# A nanobody against an ACT domain-containing protein

The target is an ACT domain-containing protein from Caldivirga: MCRVVGEVGNVFGQVYRSMLASPSGLFVFLIALPNRSGTLARLTSRLAELNLNLITTYAYSVSEDLAMALLVYEAKDGLFEKAIEELRKGGAMVREAYEIKITRVLS

The starting nanobody is: DVQLVESGGGLVQPGGSLRLSCAASESPISDIQVAWYRQGPGEQRELVAVIFLEDIPYYADSVKGRFTISRDNAKNMVYLLMSNLRPEDTAVYYCNRDPTAPWGQGTQVTVSS

Folding the sequences together gives this model.
């Protein structure tokens, strides 16, 4: 029986199901950005120009001035560091970044 | 690959002021967002202030109204002006693009009588 804990647990449940459907793995970014209209859209547009497919996103305000977002993408070979730099160029601070590889243990 | 170096720390009395500097090399400071973090004894590193692109600032609640972050493109510097300092502001202060970039050595700020 899986136990989901907190808001991050709900997002990780969706990410886990996506990992099972996406054998290439995932990129997961936790970013901070100005809490202003349009900033997240610019960031996702920059990653779309790398042909990265967005699986899910979760964003929330920390204050009037700061927002956080969790971005989950299908992984694509060789693009992890480039995606980080594109997020930075779009004005994000990358708080955490993960390249998740899927290795089946049960067949 | 940007390099950021902290300086300007020291010993200061409560209520005093101090200006920290973050010197950039290998890239213009105008092209990056820069954040100040601090780490007190036995504590986790915490975000203090950010200057985003377009000079949009953010301040943690604990320093809002006392600290000012600014950018000087001509000198390729970011500054943190700390005013009305308190003993709890004692920490090693770091500047960085974000936590996924390499950390510098930091600069020690000690607020004590």

Residues are numbered sequentially along each chain, without an antibody numbering scheme. All structures and outcomes here are computed predictions, and real binding may differ.

The binder's A35, V50, F52 and D98 gather around target M93. In CDR2, F52 also lies against target L33, P34 and L66, while in CDR1, Q33 hydrogen-bonds to the target backbone. CDR3 runs along the target strand from M93 to E96 and reaches E85 and R88 on the neighboring helix.

## D98F/T100Y

The predicted effect of D98F/T100Y is strongly negative. Both original side chains engage target R88, D98 through a salt bridge and T100 through a hydrogen bond. Two aromatic rings may suit this polar site poorly, but the design cannot be placed reliably, and neither mutation can be singled out.

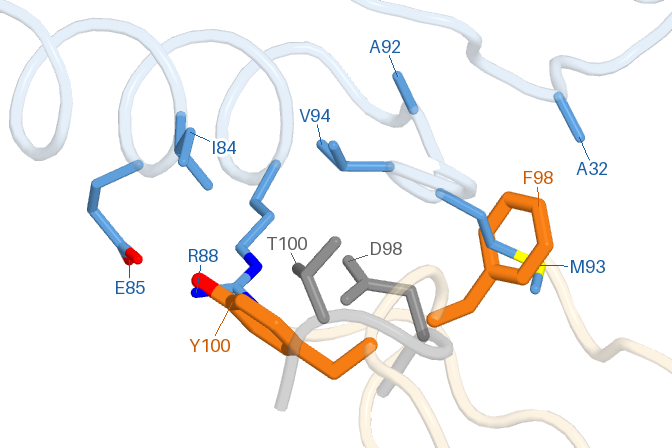
D98F/T100Y laid onto the earlier pose near target R88, M93 and V94, with old side chains gray, new ones orange and target residues blue. These views use one predicted model apiece and draw its polar contacts as dashes; only those that persist from model to model count as bonds in the text.

## R97Y

R97Y is expected to reduce affinity. The binder's arginine forms a salt bridge with target E85, despite the like charge of R88 nearby. Tyrosine only grazes target R88 and M93, apparently too little to replace the ion pair.

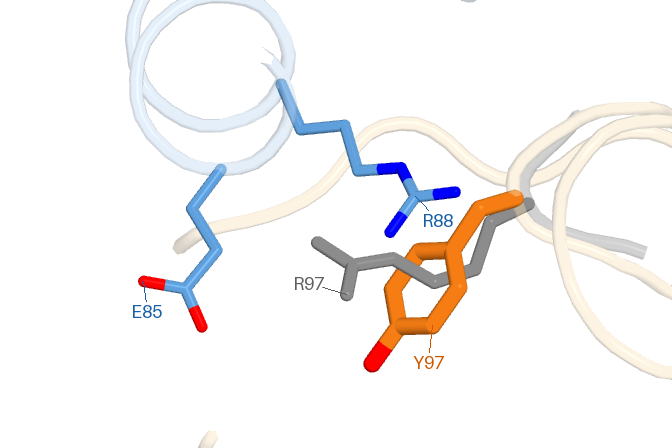
R97Y beside target E85 and R88.

## E54R

With E54R, predicted binding is essentially unchanged. This CDR2 residue gives up a salt bridge with target R36 and brings positive charge near target R42. Tolerance of the reversal suggests that the bridge contributes little. The starting design stays.

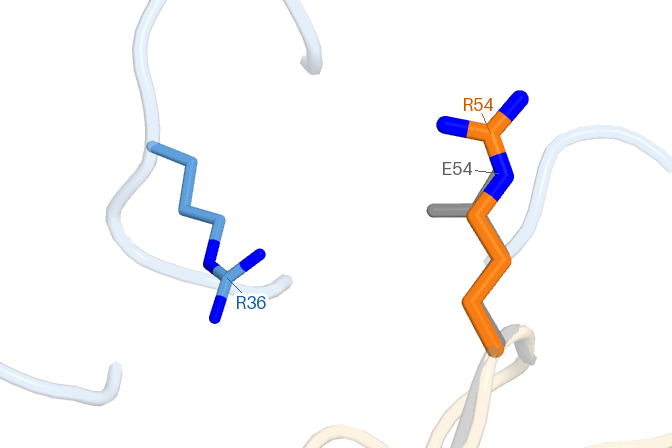
E54R beside target R36.

## T100I

T100I is expected to enhance affinity and is carried forward. Threonine hydrogen-bonds to target R88 and touches V94 and E96, whereas isoleucine rests against target I84, R88 and V94. Nonpolar contact spanning helix and strand seems to outweigh the hydrogen bond.

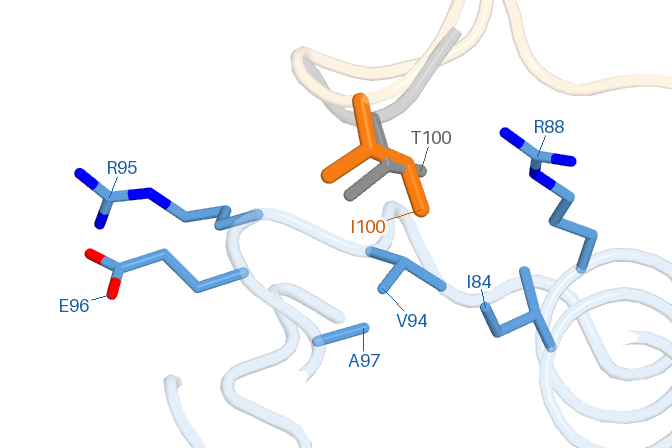
T100I among target I84, R88, V94 and E96.

## Q33E

By the model, Q33E is less likely to bind than the best design so far. Glutamine touches target G91 and A92 and hydrogen-bonds to the A92 backbone; glutamate keeps only G91. A charge without a partner is probably costly here.

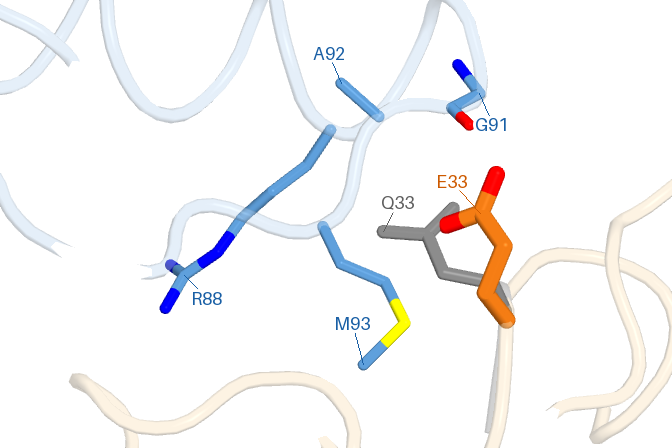
Q33E near target G91, A92 and M93.

## A35F

A35F has a negative predicted effect. Either residue touches target M93, but with phenylalanine, binder F52 loses that methionine as P99 gains it. Binder D98 also loses its hydrogen bond to target V94, and I100 its contact with target R88. The ring appears to crowd its neighbors.

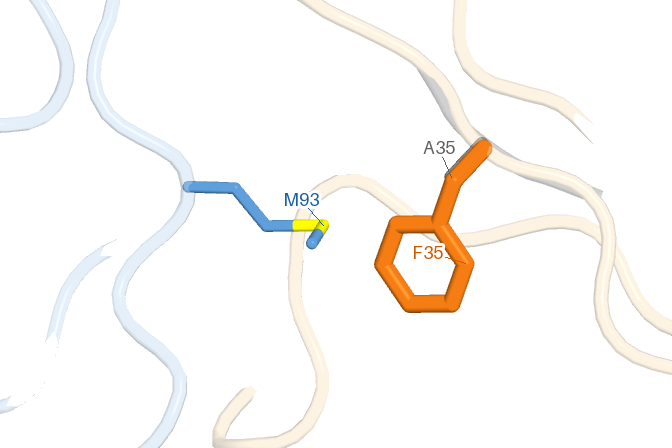
A35F against target M93.

## P99K

Expected affinity falls with P99K. Like proline, lysine lies against target R95, and its backbone can now hydrogen-bond to that of target V94. However, it brings two positive charges together, a likely penalty. Binder D98 also loses its bond to target V94, and I100 leaves target R88.

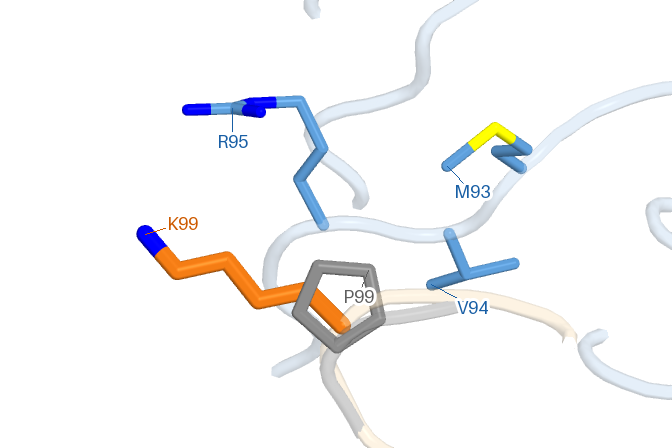
P99K along target M93, V94 and R95.

## D98N

D98N makes binding far less likely, by the model, and no dependable pose emerges. Aspartate pairs with target R88, touches M93 and V94, and hydrogen-bonds to the V94 backbone. Asparagine is nearly the same size but neutral, which points to the charge as the essential feature.

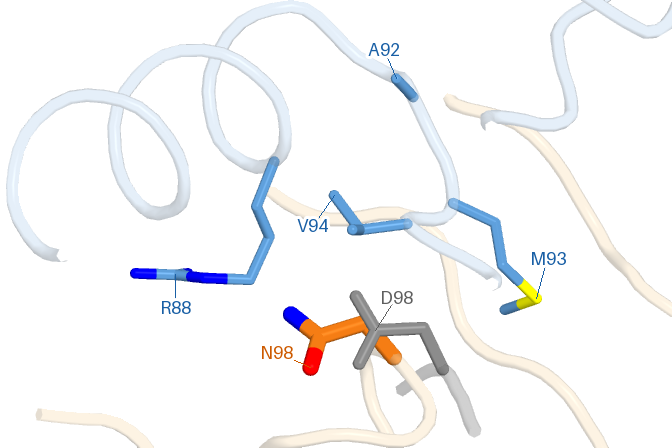
D98N near target R88, M93 and V94.

## P99L

P99L is predicted to reduce affinity. Leucine keeps proline's contact with target R95 and adds a backbone hydrogen bond to target V94, but binder D98 loses its own bond there. Since leucine is neutral, repulsion is unlikely to be the only difficulty at this position.

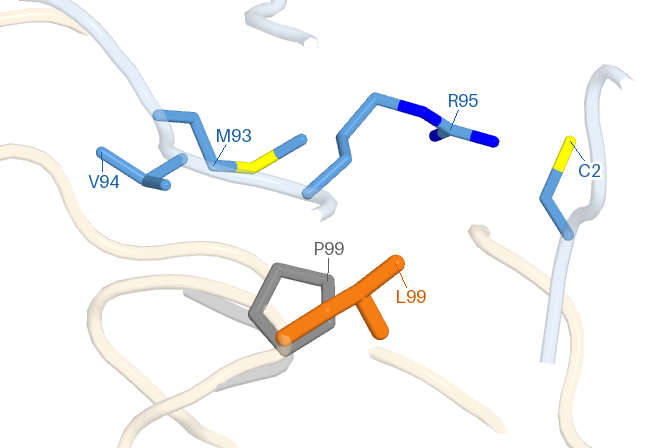
P99L near target M93, V94 and R95.

## L53R/I100M

For L53R/I100M, the predicted effect is negative. Binder residue 53 trades contact with target G91 for a hydrogen bond to the K89 backbone, near the target's positive R42. Methionine leaves target I84 and R88 for E96 and A97. Either change could be responsible, and a new salt bridge from binder E54 to target R42 does not compensate.

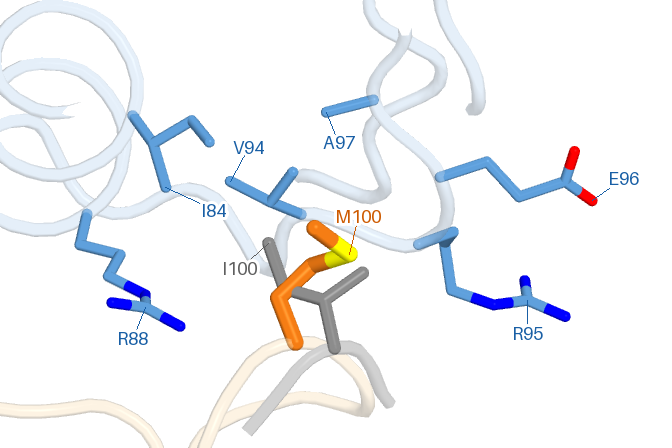
I100M among target I84, R88, V94, E96 and A97.

## P99E

The predicted effect of P99E is positive, and it joins T100I in the best design so far. Glutamate makes the same backbone bond to target V94 as lysine and leucine, but adds a salt bridge to target R95, while binder D98 keeps its hydrogen bond. These differences plausibly explain the gain over proline.

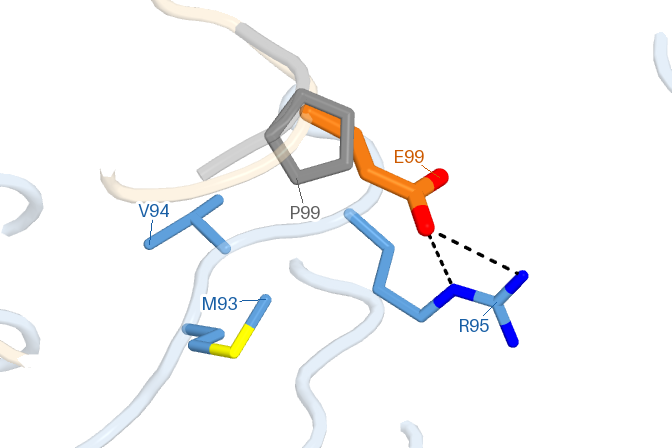
P99E along target M93, V94 and R95.

## Q33K

Q33K lowers predicted affinity. Lysine retains glutamine's hydrogen bond to the backbone of target A92 but loses the one to R88, and binder A35 and F52 both leave target M93. Charge of either sign seems unwelcome at this CDR1 position.

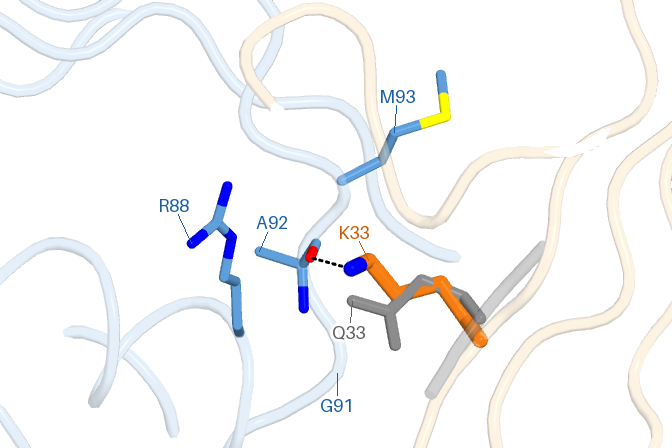
Q33K near target R88, G91, A92 and M93.

## D98H/E99K

D98H/E99K is expected to reduce affinity sharply. It removes the acids that pair with target R88 and R95, and the model finds no trustworthy placement. Lost charge complementarity is the likely cause, though each mutation's share is unknown.

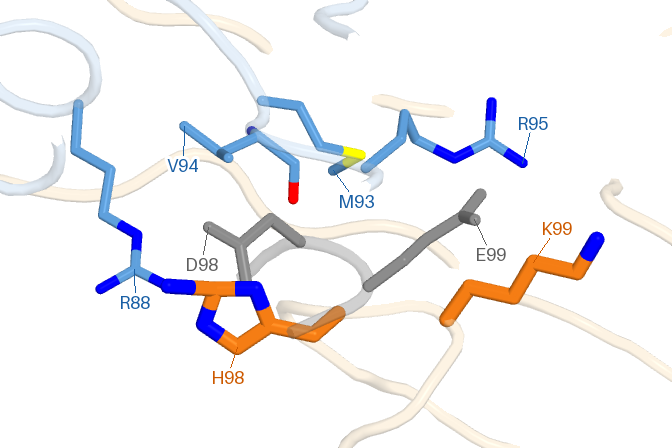
D98H/E99K near target R88, V94 and R95.

## Q33V/P57K

By the model, Q33V/P57K is more likely to bind, and both mutations are kept. Valine gives up glutamine's hydrogen bonds but stays against target G91 and M93, a surface that may suit a small nonpolar group. Binder residue 57 only brushes target D65, before and after. The contacts do not settle which mutation helps.

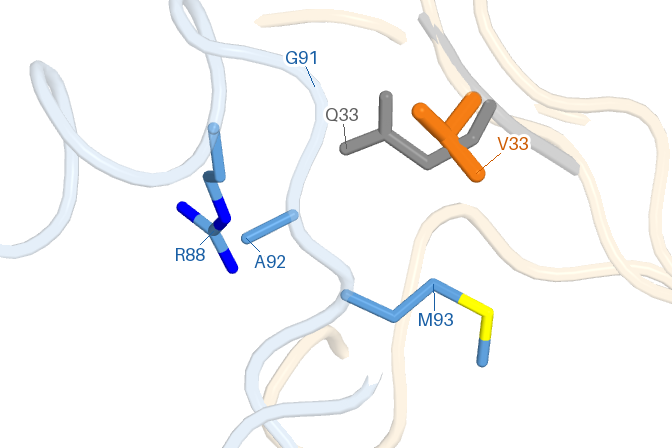
Q33V beside target G91 and M93.

## F52R/I100K

A large loss of affinity is predicted for F52R/I100K. Arginine keeps phenylalanine's contacts with target L33 and P34 and bonds to the G91 backbone, but loses L66 and M93. Lysine abandons target I84 and R88 to lie along the strand. Together they probably sacrifice too much nonpolar packing.

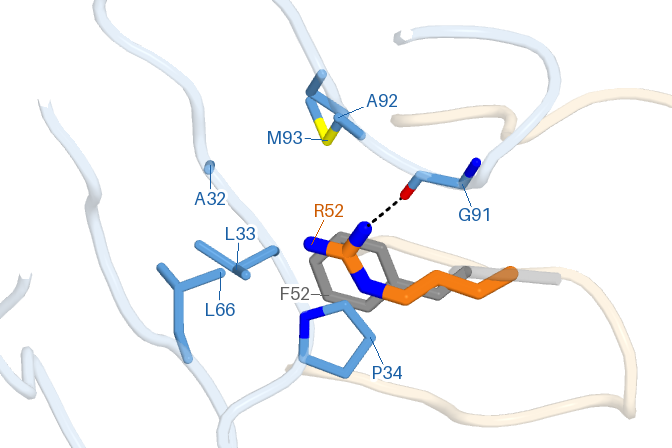
F52R among target L33, P34, L66, G91 and M93.

## V50Y/E99W

V50Y/E99W has a strongly negative predicted effect. Tyrosine loses valine's contact with target M93, and tryptophan meets target L66 in place of glutamate's partners, V94 and R95. Binder A35 also leaves target M93, suggesting that the added bulk shifts the whole pose.

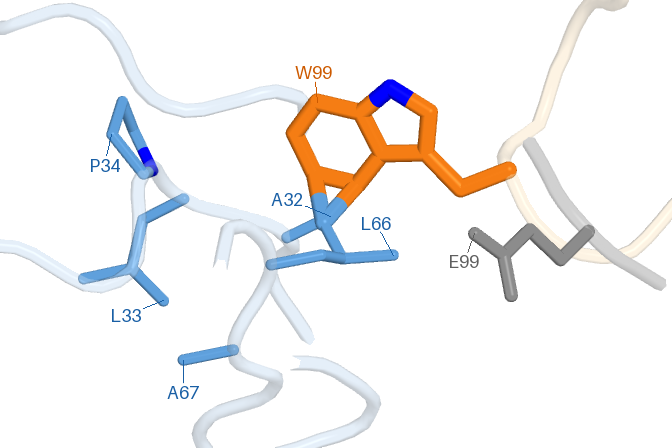
E99W near target L33, P34 and L66, with the old binder laid onto the new pose.

## Y58R

Y58R makes binding less likely in the model. Tyrosine rests on target L66, whereas arginine turns to target D65 and bonds to its backbone. Binder D98 also loses its hydrogen bond to target V94. The new polar contact seems a poor substitute for the ring's packing.

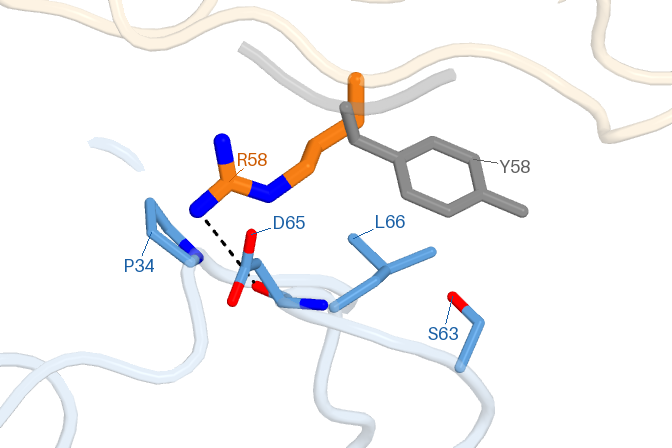
Y58R near target D65 and L66.

## Y58F

The predicted effect of Y58F is neutral, and tyrosine stays. Phenylalanine preserves the contact with target L66 and also touches D65, suggesting that the ring matters more than its hydroxyl.

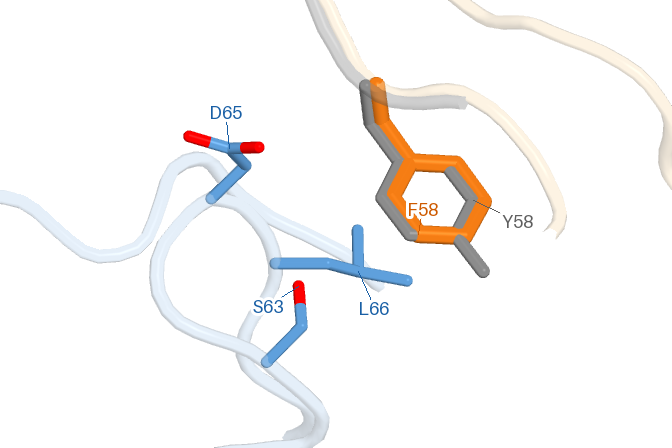
Y58F near target S63, D65 and L66.

## The final design

The best design overall carries Q33V/P57K/P99E/T100I. It has a confidently modelled interface and is predicted to be far more likely to bind than the start.

Its sequence is: DVQLVESGGGLVQPGGSLRLSCAASESPISDIVVAWYRQGPGEQRELVAVIFLEDIKYYADSVKGRFTISRDNAKNMVYLLMSNLRPEDTAVYYCNRDEIAPWGQGTQVTVSS

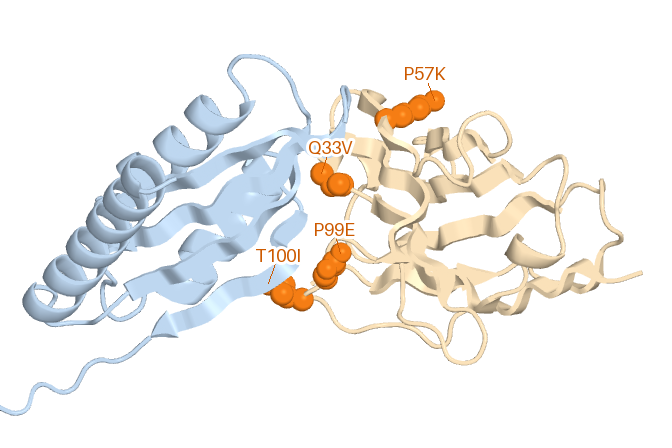
The final complex, with the target pale blue, the binder pale orange and the Q33V/P57K/P99E/T100I side chains as orange spheres.

## What this target wants from a binder

The predictions favor an acidic CDR3 laid along the target strand, with binder D98 pairing with target R88, binder E99 with target R95, and both hydrogen-bonding to the target's V94 backbone. Beside them, a branched nonpolar residue at binder position 100 reaches target I84 and V94.

Around target M93, the model prefers compact nonpolar side chains at binder positions 33, 35 and 50, with aromatic rings at 52 and 58 covering target L66. The support for binder V33, V50 and F52 comes from paired mutations and is less certain. The changes to avoid are removing the acid at binder position 98, placing charge at 33 or positive charge at 99, exchanging the aromatic rings for arginine, and adding bulk around target M93.